# Mutating a minibinder against a GCN5-related N-acetyltransferase

The target is a GCN5-related N-acetyltransferase from Vibrio caribbeanicus, or possibly one domain of it: METEIRTFIENDYLTLISWIDNEELNFQWGGPCFTFSLDLDQLWSHYKNSKVPPFILTVSSQPIGYVELVSESDFRFRICRVYIHDGFRGKGLAKKMLMQVIRLARENYRAKVLSLAVFKDNSVAKHCYQSLGFIEKQMIQRTFNEECWDLLMMEKNL

The starting design is a 90-residue minibinder: SLADELAALLNQRLSREQLKEVARFQAELRRAVRRGEPIDLESYDFSSFTDEQIDLMIDYFKAAFLFPTPEEQERMRAILEALREYARRQ

This is the structural model for those sequences.
């Protein structure tokens, strides 16, 4: 199964919107940056000031995943808004995508530290990130629809 | 991929306002196919679309949407056929 990462461009906006098709997913994926229903106005606005374009994961040229790499400083980047199409889950594709993003961050953006957040109860994702060398740093809370959610912040030194 | 080529053509040939209507429809299409629910086609305005733009939009949906079951695939086909008829009458 051949996987590649390529730059996410405006031609991909409709595809992303089609993936993020319910309120729970939109919250878990987009956090405070987006509201459901995801739409073109939100995407046009979100990417105007991005220093690093997002990326698409392809499997045999078919778009099946999305990830952002957000600059927090010259050498610190955050991995966020990770998504794999539900028809392709359970095949280790998120790990393959993240391995390529880590390599790209180090080689193309000279990143020294990568960070990410994972919901406290998402043990599968936590184990995946630990296998990639991310370590736990702190727990924070985020509120959505008057519910509090615990997020585990993790980091990897490059 | 065919989906990538059709997405590029859509973005080239449709205005931003037309693309907004496509985006609204596709969100409901995925839900309707998965849940077996009808779509209220009259809530969408395709009057600014040419027949060629309607055909391109439908080809894009066929290439870009991945549904695992024959039942879902048939529901999508039926919805897209109804969309073509509705949109061309406008």
């Amino acid at each position: 199964m051949e996987t590649e990462i390529r730059t996410f461009i405006e031609n991909d906006y409709l595809t992303l919107i089609s993936w993020i098709d319910n309120e729970e997913l939109n919250f878990q994926w987009g956090g405070p940056c987006f509201t459901f229903s995801l739409d073109l106005d939100q995407l046009w606005s979100h990417y105007k000031n991005s220093k690093v374009p997002p990326f698409i994961l392809t499997v045999s040229s078919q778009p099946i995943g999305y990830v952002e790499l957000v600059s927090e400083s010259d050498f610190r980047f955050r991995i966020c808004r990770v998504y794999i199409h539900d028809g392709f889950r359970g095949k280790g594709l998120a790990k393959k995508m993240l391995m390529q993003v880590i390599r790209l961050a180090r080689e193309n953006y000279r990143a020294k530290v990568l960070s990410l957040a994972v919901f406290k109860d998402n043990s599968v994702a936590k184990h995946c990130y630990q296998s990639l060398g991310f370590i736990e740093k702190q727990m924070i809370q985020r509120t959505f629809n008057e519910e509090c959610w615990d997020l585990l912040m993790m980091e990897k030194n490059l | 991929s065919l989906a990538d080529e059709l997405a590029a053509l859509l973005n080239q040939r449709l205005s931003r306002e037309q693309l907004k209507e496509v985006a609204r429809f596709q969100a409901e299409l995925r839900r309707a196919v998965r849940r077996g629910e009808p779509i209220d086609l009259e809530s969408y305005d395709f009057s600014s679309f040419t027949d060629e733009q309607i055909d391109l939009m439908i080809d894009y949906f066929k290439a870009a949407f991945l549904f695992p079951t024959p039942e879902e695939q048939e529901r999508m086909r039926a919805i897209l056929e109804a969309l073509r008829e509705y949109a061309r009458r406008q």

All structures and binding effects here are calculated, and would need confirming by experiment.

The site centers on the target's helical residues L14, T15, I17 and S18. Around them lie the acidic D21, D41 and D86, the hydrophobic L40 and W44, and an edge formed by R6, S61, Q62 and P63. The binder lays helix 2 across this surface, with further contacts from helices 1 and 3 and the loop after helix 3.

Each mutant is made from the baseline, the best design up to that point. Residues belong to the binder unless marked as the target's.

## L to P at position 19, Q to L at position 26

Provided P19 and L26 are present, the binder's predicted hold loosens drastically. Both positions lie in helix 2, where L19 only grazes the target and Q26 hydrogen-bonds to the backbone of target L14. The mutant has no reliable pose. Proline may disrupt the helix, and leucine cannot make that bond, but their effects are inseparable. The starting design remains the baseline.

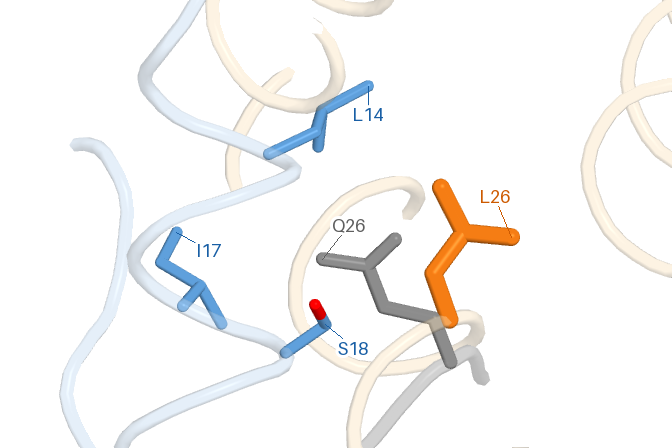
Q to L at position 26, overlaid on the earlier pose, with the old side chain gray, the new one orange and target L14, I17 and S18 blue. The close-ups each come from a single predicted structure, whose polar contacts are dashed; the description keeps to bonds found in a majority of the models.

## A to Q at position 27, P to R at position 68

In the Q27 and R68 mutant, predicted recognition of the target is better. Neither original residue makes steady contact. Q27, in helix 2, now hydrogen-bonds to the backbone of target I17 and I20, and R31 gains a bond to that of target D21. R68 merely brushes target G87 from its loop. Glutamine's reach and polar tip probably matter more, though neither mutation is tested alone. Both enter the baseline.

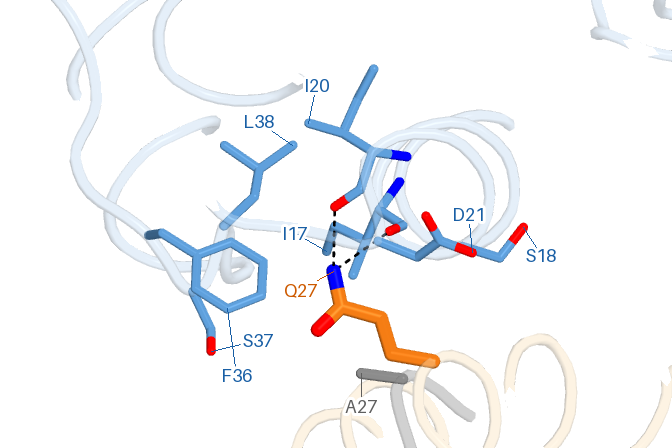
A to Q at position 27, with target I17, I20 and D21.

## A to S at position 7, R to A at position 30

Computed against the baseline, S7 with A30 is positive for binding. The serine hydroxyl lets helix 1 hydrogen-bond to the backbone of target N11. A30 still rests against target S18 but gives up arginine's hydrogen bonds and its salt bridges to target D21 and D86. R34 picks up target D21, which may compensate. The pair is carried forward.

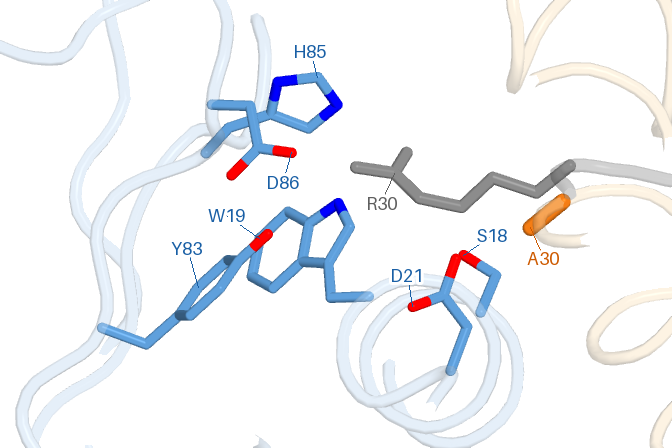
R to A at position 30, with target S18, D21, H85 and D86.

## R to Y at position 16, F to A at position 67

With Y16 and A67, predicted affinity falls. In helix 2, tyrosine keeps arginine's contact with target W44 and adds target L40 and D41, although K20 loses target W44. Alanine abandons the loop's packing against target Q62 and F88, a loss that may outweigh those gains. The baseline stands.

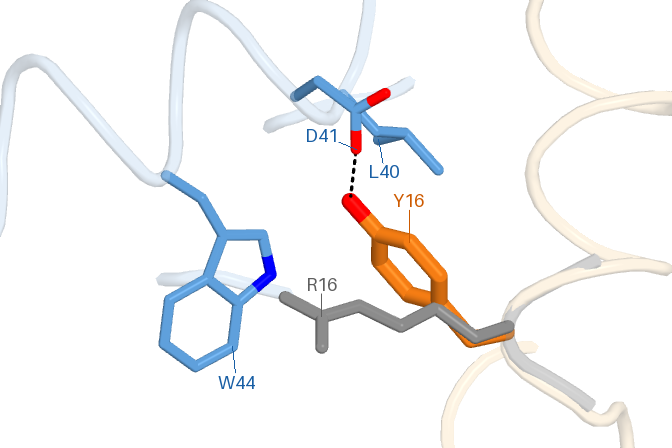
R to Y at position 16, with target L40, D41 and W44.

## R to Q at position 16, Q to G at position 27

Built from the baseline, the Q16 and G27 mutant is predicted to be much the weaker binder. Q16 still meets target W44. G27, however, loses both backbone hydrogen bonds, and R31 loses its bond to target D21. Glycine also tends to destabilize helices, making it the likelier cause. Neither mutation is kept.

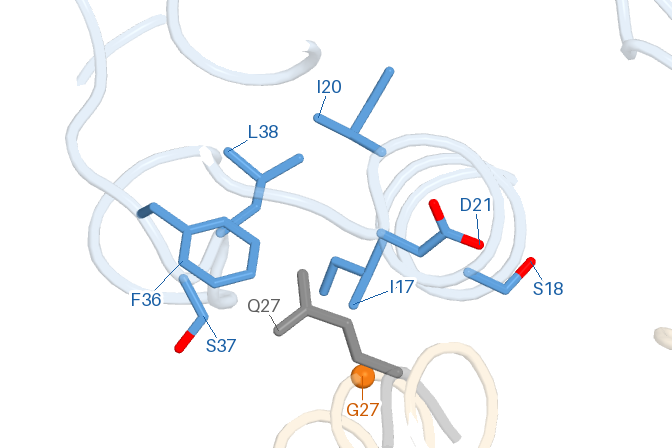
Q to G at position 27, with target I17, I20 and D21.

## D to S at position 4

Provided S4 is present, the modelled hold loosens. D4, in helix 1, forms a salt bridge with target R6 and leans on target P63; the shorter, neutral serine hardly reaches either. The bridge seems worth having despite the like charge of nearby target D12, and D4 stays.

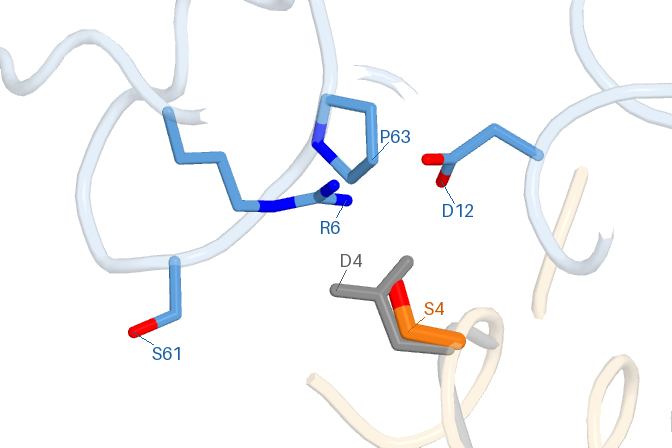
D to S at position 4, with target R6, D12 and P63.

## A to W at position 8, A to I at position 23

In the W8 and I23 mutant, computed recognition is far poorer. A8, in helix 1, skims target N11, while A23, in helix 2, sits against target L40. No dependable pose emerges after mutation. Either larger side chain could obstruct the close approach of its helix. Both alanines remain.

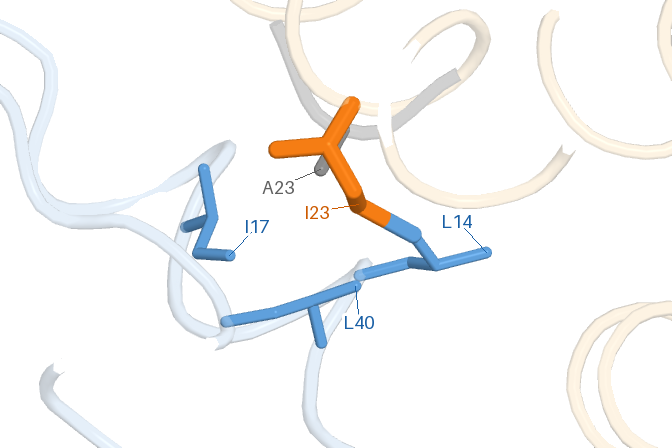
A to I at position 23, with target L14, I17 and L40.

## F to W at position 67

Against the baseline, W67 computes as negative for binding. Phenylalanine packs against target Q62 and F88, whereas tryptophan finds no steady partner. The larger ring presumably fits this spot less well, so being aromatic is not enough. F67 is retained.

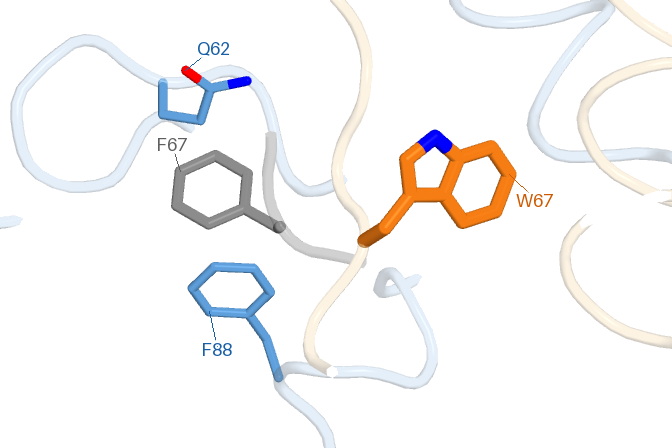
F to W at position 67, with target Q62 and F88.

## Q to F at position 27, R to L at position 68

With F27 and L68, expected affinity drops. The ring contacts target I17, D21, F36 and S37 but cannot replace glutamine's hydrogen bonds. L68 loses arginine's faint touch on target H85, and Y60 loses a bond to target T15. Packing may be a poor substitute for pairing with exposed backbone. The baseline is unchanged.

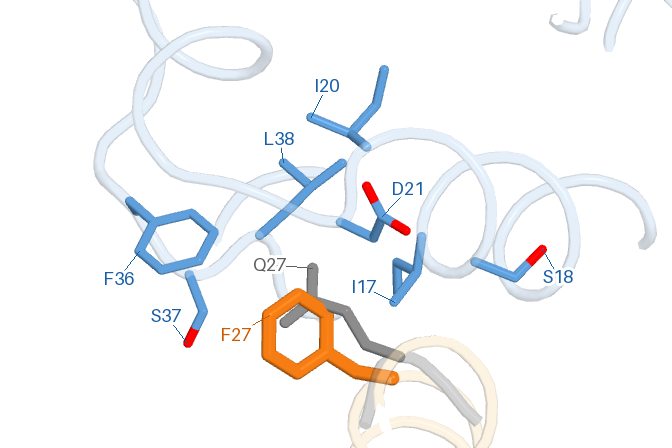
Q to F at position 27, with target I17, I20, D21 and F36.

## S to G at position 1, R to I at position 35

The G1 and I35 mutant is modelled as the weaker binder. The N-terminal contact with target S61 fades, and position 35, in helix 2, no longer grazes target N22. Such small losses do not clearly explain the result. Both mutations are dropped.

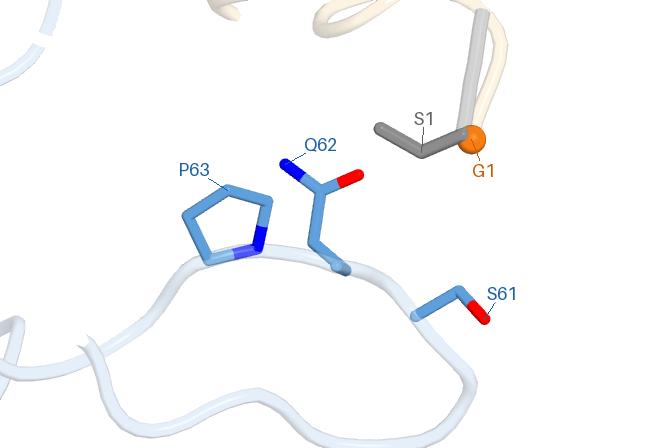
S to G at position 1, with target S61, Q62 and P63.

## S to L at position 1, F to K at position 67

Provided L1 and K67 are present, the predicted hold loosens sharply. L1 loses target S61. K67 reaches target G87 and F88 but leaves target Q62 and brings its positive charge near target K91. Repulsion plausibly adds to the cost of removing the ring. The baseline stays.

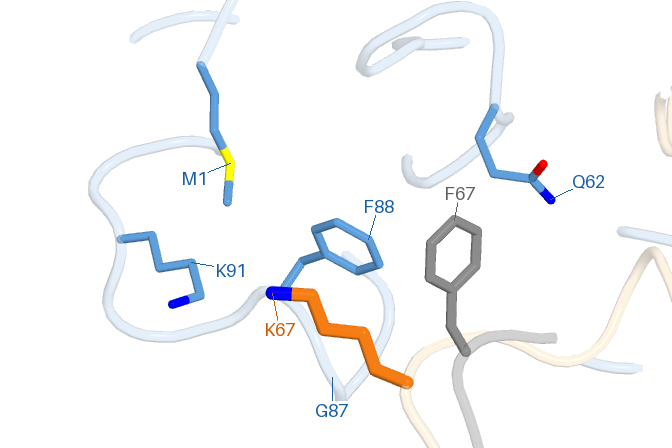
F to K at position 67, with target Q62, G87, F88 and K91.

## Q to A at position 26

In the A26 mutant, predicted recognition improves. In this baseline Q26 packs against target L14 and S18 without its original hydrogen bond, and alanine scarcely touches them. The contacts alone do not explain the gain. Alanine may stabilize helix 2 or avoid burying an unpaired amide. A26 joins the baseline.

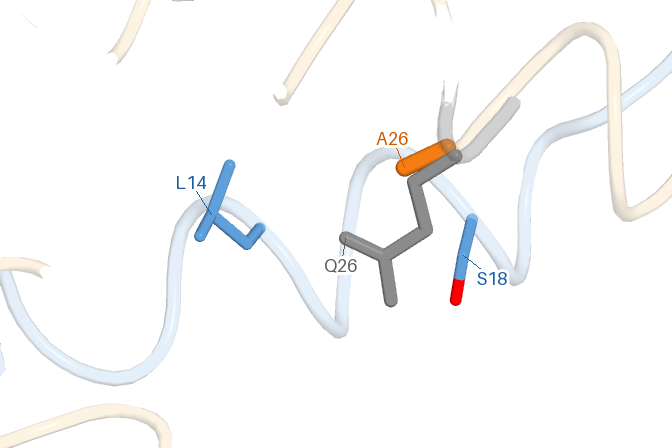
Q to A at position 26, with target L14 and S18.

## R to K at position 34

Computed against the new baseline, K34 is essentially flat for binding. Lysine preserves both salt bridges from helix 2 to target D21 and D86, suggesting that positive charge matters more here than the shape of the group carrying it. R34 remains.

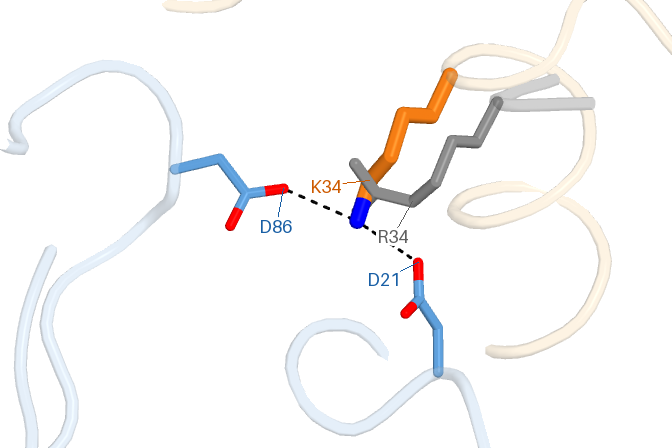
R to K at position 34, with target D21 and D86.

## E to Q at position 72

With Q72, predicted affinity stays about where it was. Neither side chain at this helix 4 position steadily touches the target. Nearby, L66 gains a backbone hydrogen bond to target H85 and R68 meets target G87, without evident benefit. The baseline keeps E72.

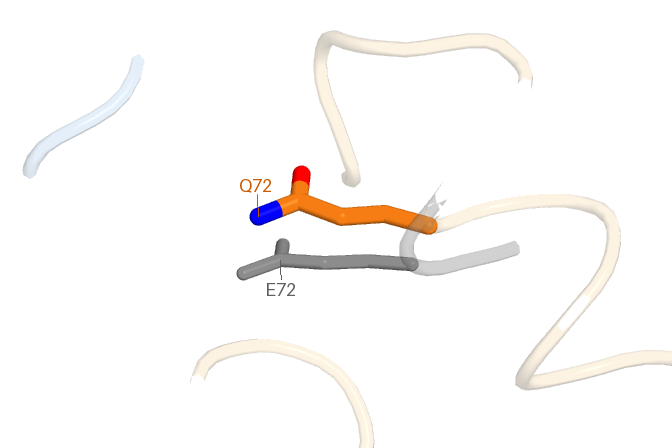
E to Q at position 72, with no target residue near enough to draw.

## S to F at position 1, R to E at position 34

The F1 and E34 mutant is expected to be by far the weaker binder. F1 loses target S61, and E34 replaces the salt bridges to target D21 and D86 with repulsion. Since lysine is tolerated there, the charge reversal is the likely main cause. Neither mutation is adopted.

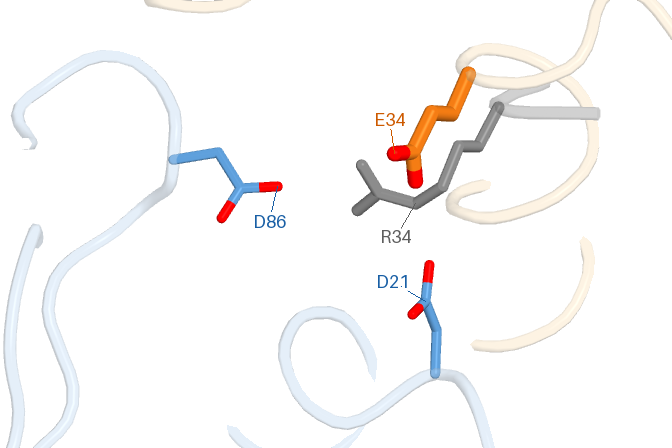
R to E at position 34, with target D21 and D86.

## D to R at position 4, A to Y at position 30

Provided R4 and Y30 are present, the computed hold loosens. R4 gains a salt bridge with target D12 and a bond to the backbone of target T7, but now faces target R6 with like charge. Y30 adds packing on target W19 and a hydrogen bond to target H85. Repulsion or crowding may outweigh these additions. The baseline stands.

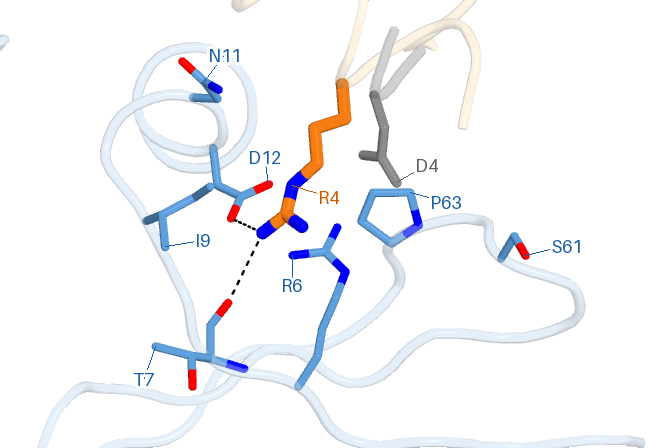
D to R at position 4, with target R6, T7 and D12.

## K to V at position 20, Y to N at position 60

In the V20 and N60 mutant, predicted recognition is much poorer. K20, in helix 2, bridges to target D41 and lies against target W44. Y60, in helix 3, covers target L14 and hydrogen-bonds to target T15. The shorter replacements probably remove two anchors at once, and no trustworthy pose results. K20 and Y60 stay.

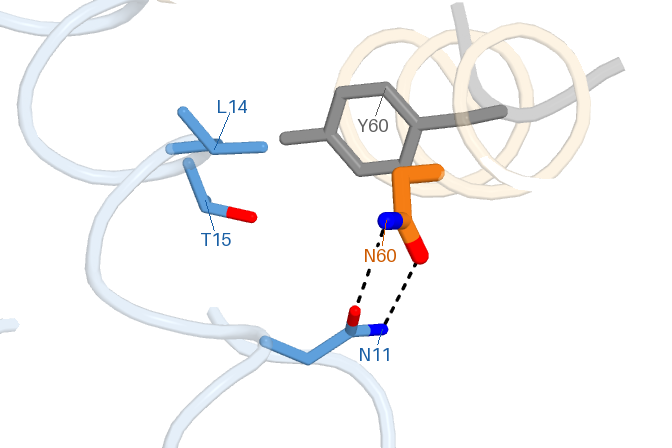
Y to N at position 60, with target N11, L14 and T15.

## S to R at position 1, A to L at position 8

Computed against the baseline, R1 with L8 is roughly neutral for binding. R1 trades target S61 for a light touch on target Q62, L8 packs against target N11, and R31 loses its backbone bond to target D21. Gains and losses may cancel, and S1 is evidently replaceable in this pairing. Neither mutation is carried forward.

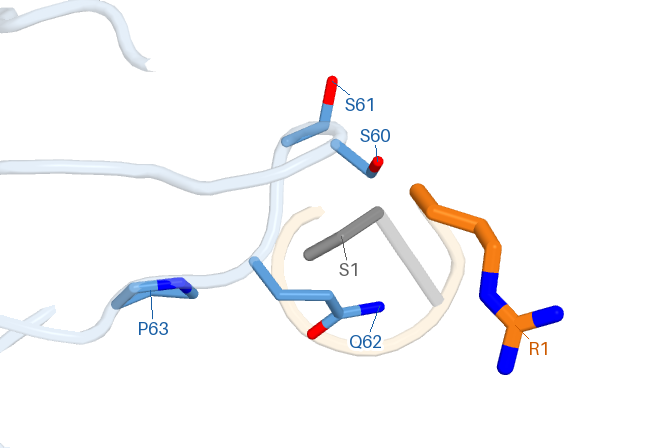
S to R at position 1, with target S61, Q62 and P63.

## The resulting design

The best design carries S7, A26, Q27, A30 and R68. It is predicted to bind far better than the start, with a confidently modelled interface.

Its sequence is: SLADELSALLNQRLSREQLKEVARFAQELARAVRRGEPIDLESYDFSSFTDEQIDLMIDYFKAAFLFRTPEEQERMRAILEALREYARRQ

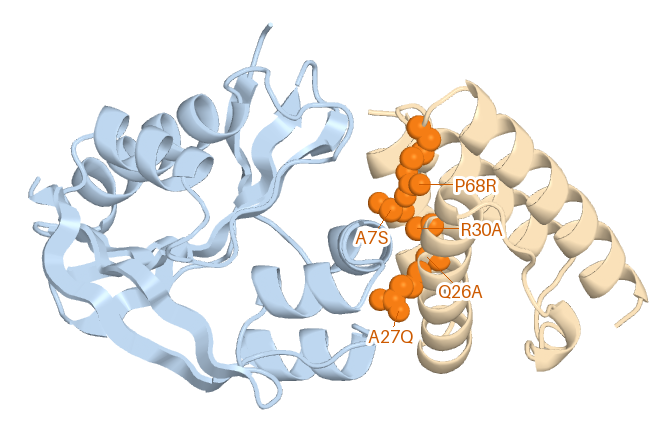
The final complex, with the target pale blue, the binder pale orange and side chains that differ from the start as orange spheres.

## What this target wants from a binder

The predictions favor a helix 2 that combines small residues with well-placed polar ones. Alanine suits position 26 and appears to suit 23 and 30. Glutamine at 27 reaches exposed target backbone, at I20 and L38 in the final model, while R31 bonds to the backbone of target D21.

They also favor complementary charges: aspartate at 4 for target R6, arginine or lysine at 34 for target D21 and D86, and probably lysine at 20 for target D41. Around this core, S7 bonds to target N11, R16 rests on target W44, Y60 engages target L14 and T15, and phenylalanine is the best residue tried at 67.

The models discourage proline or glycine within helix 2, extra bulk at 23 or 30, tryptophan at 67, and like charges facing target R6, D21, D86 or K91. Most of these warnings come from paired mutations and remain inferences. Added contacts alone do not guarantee stronger predicted binding.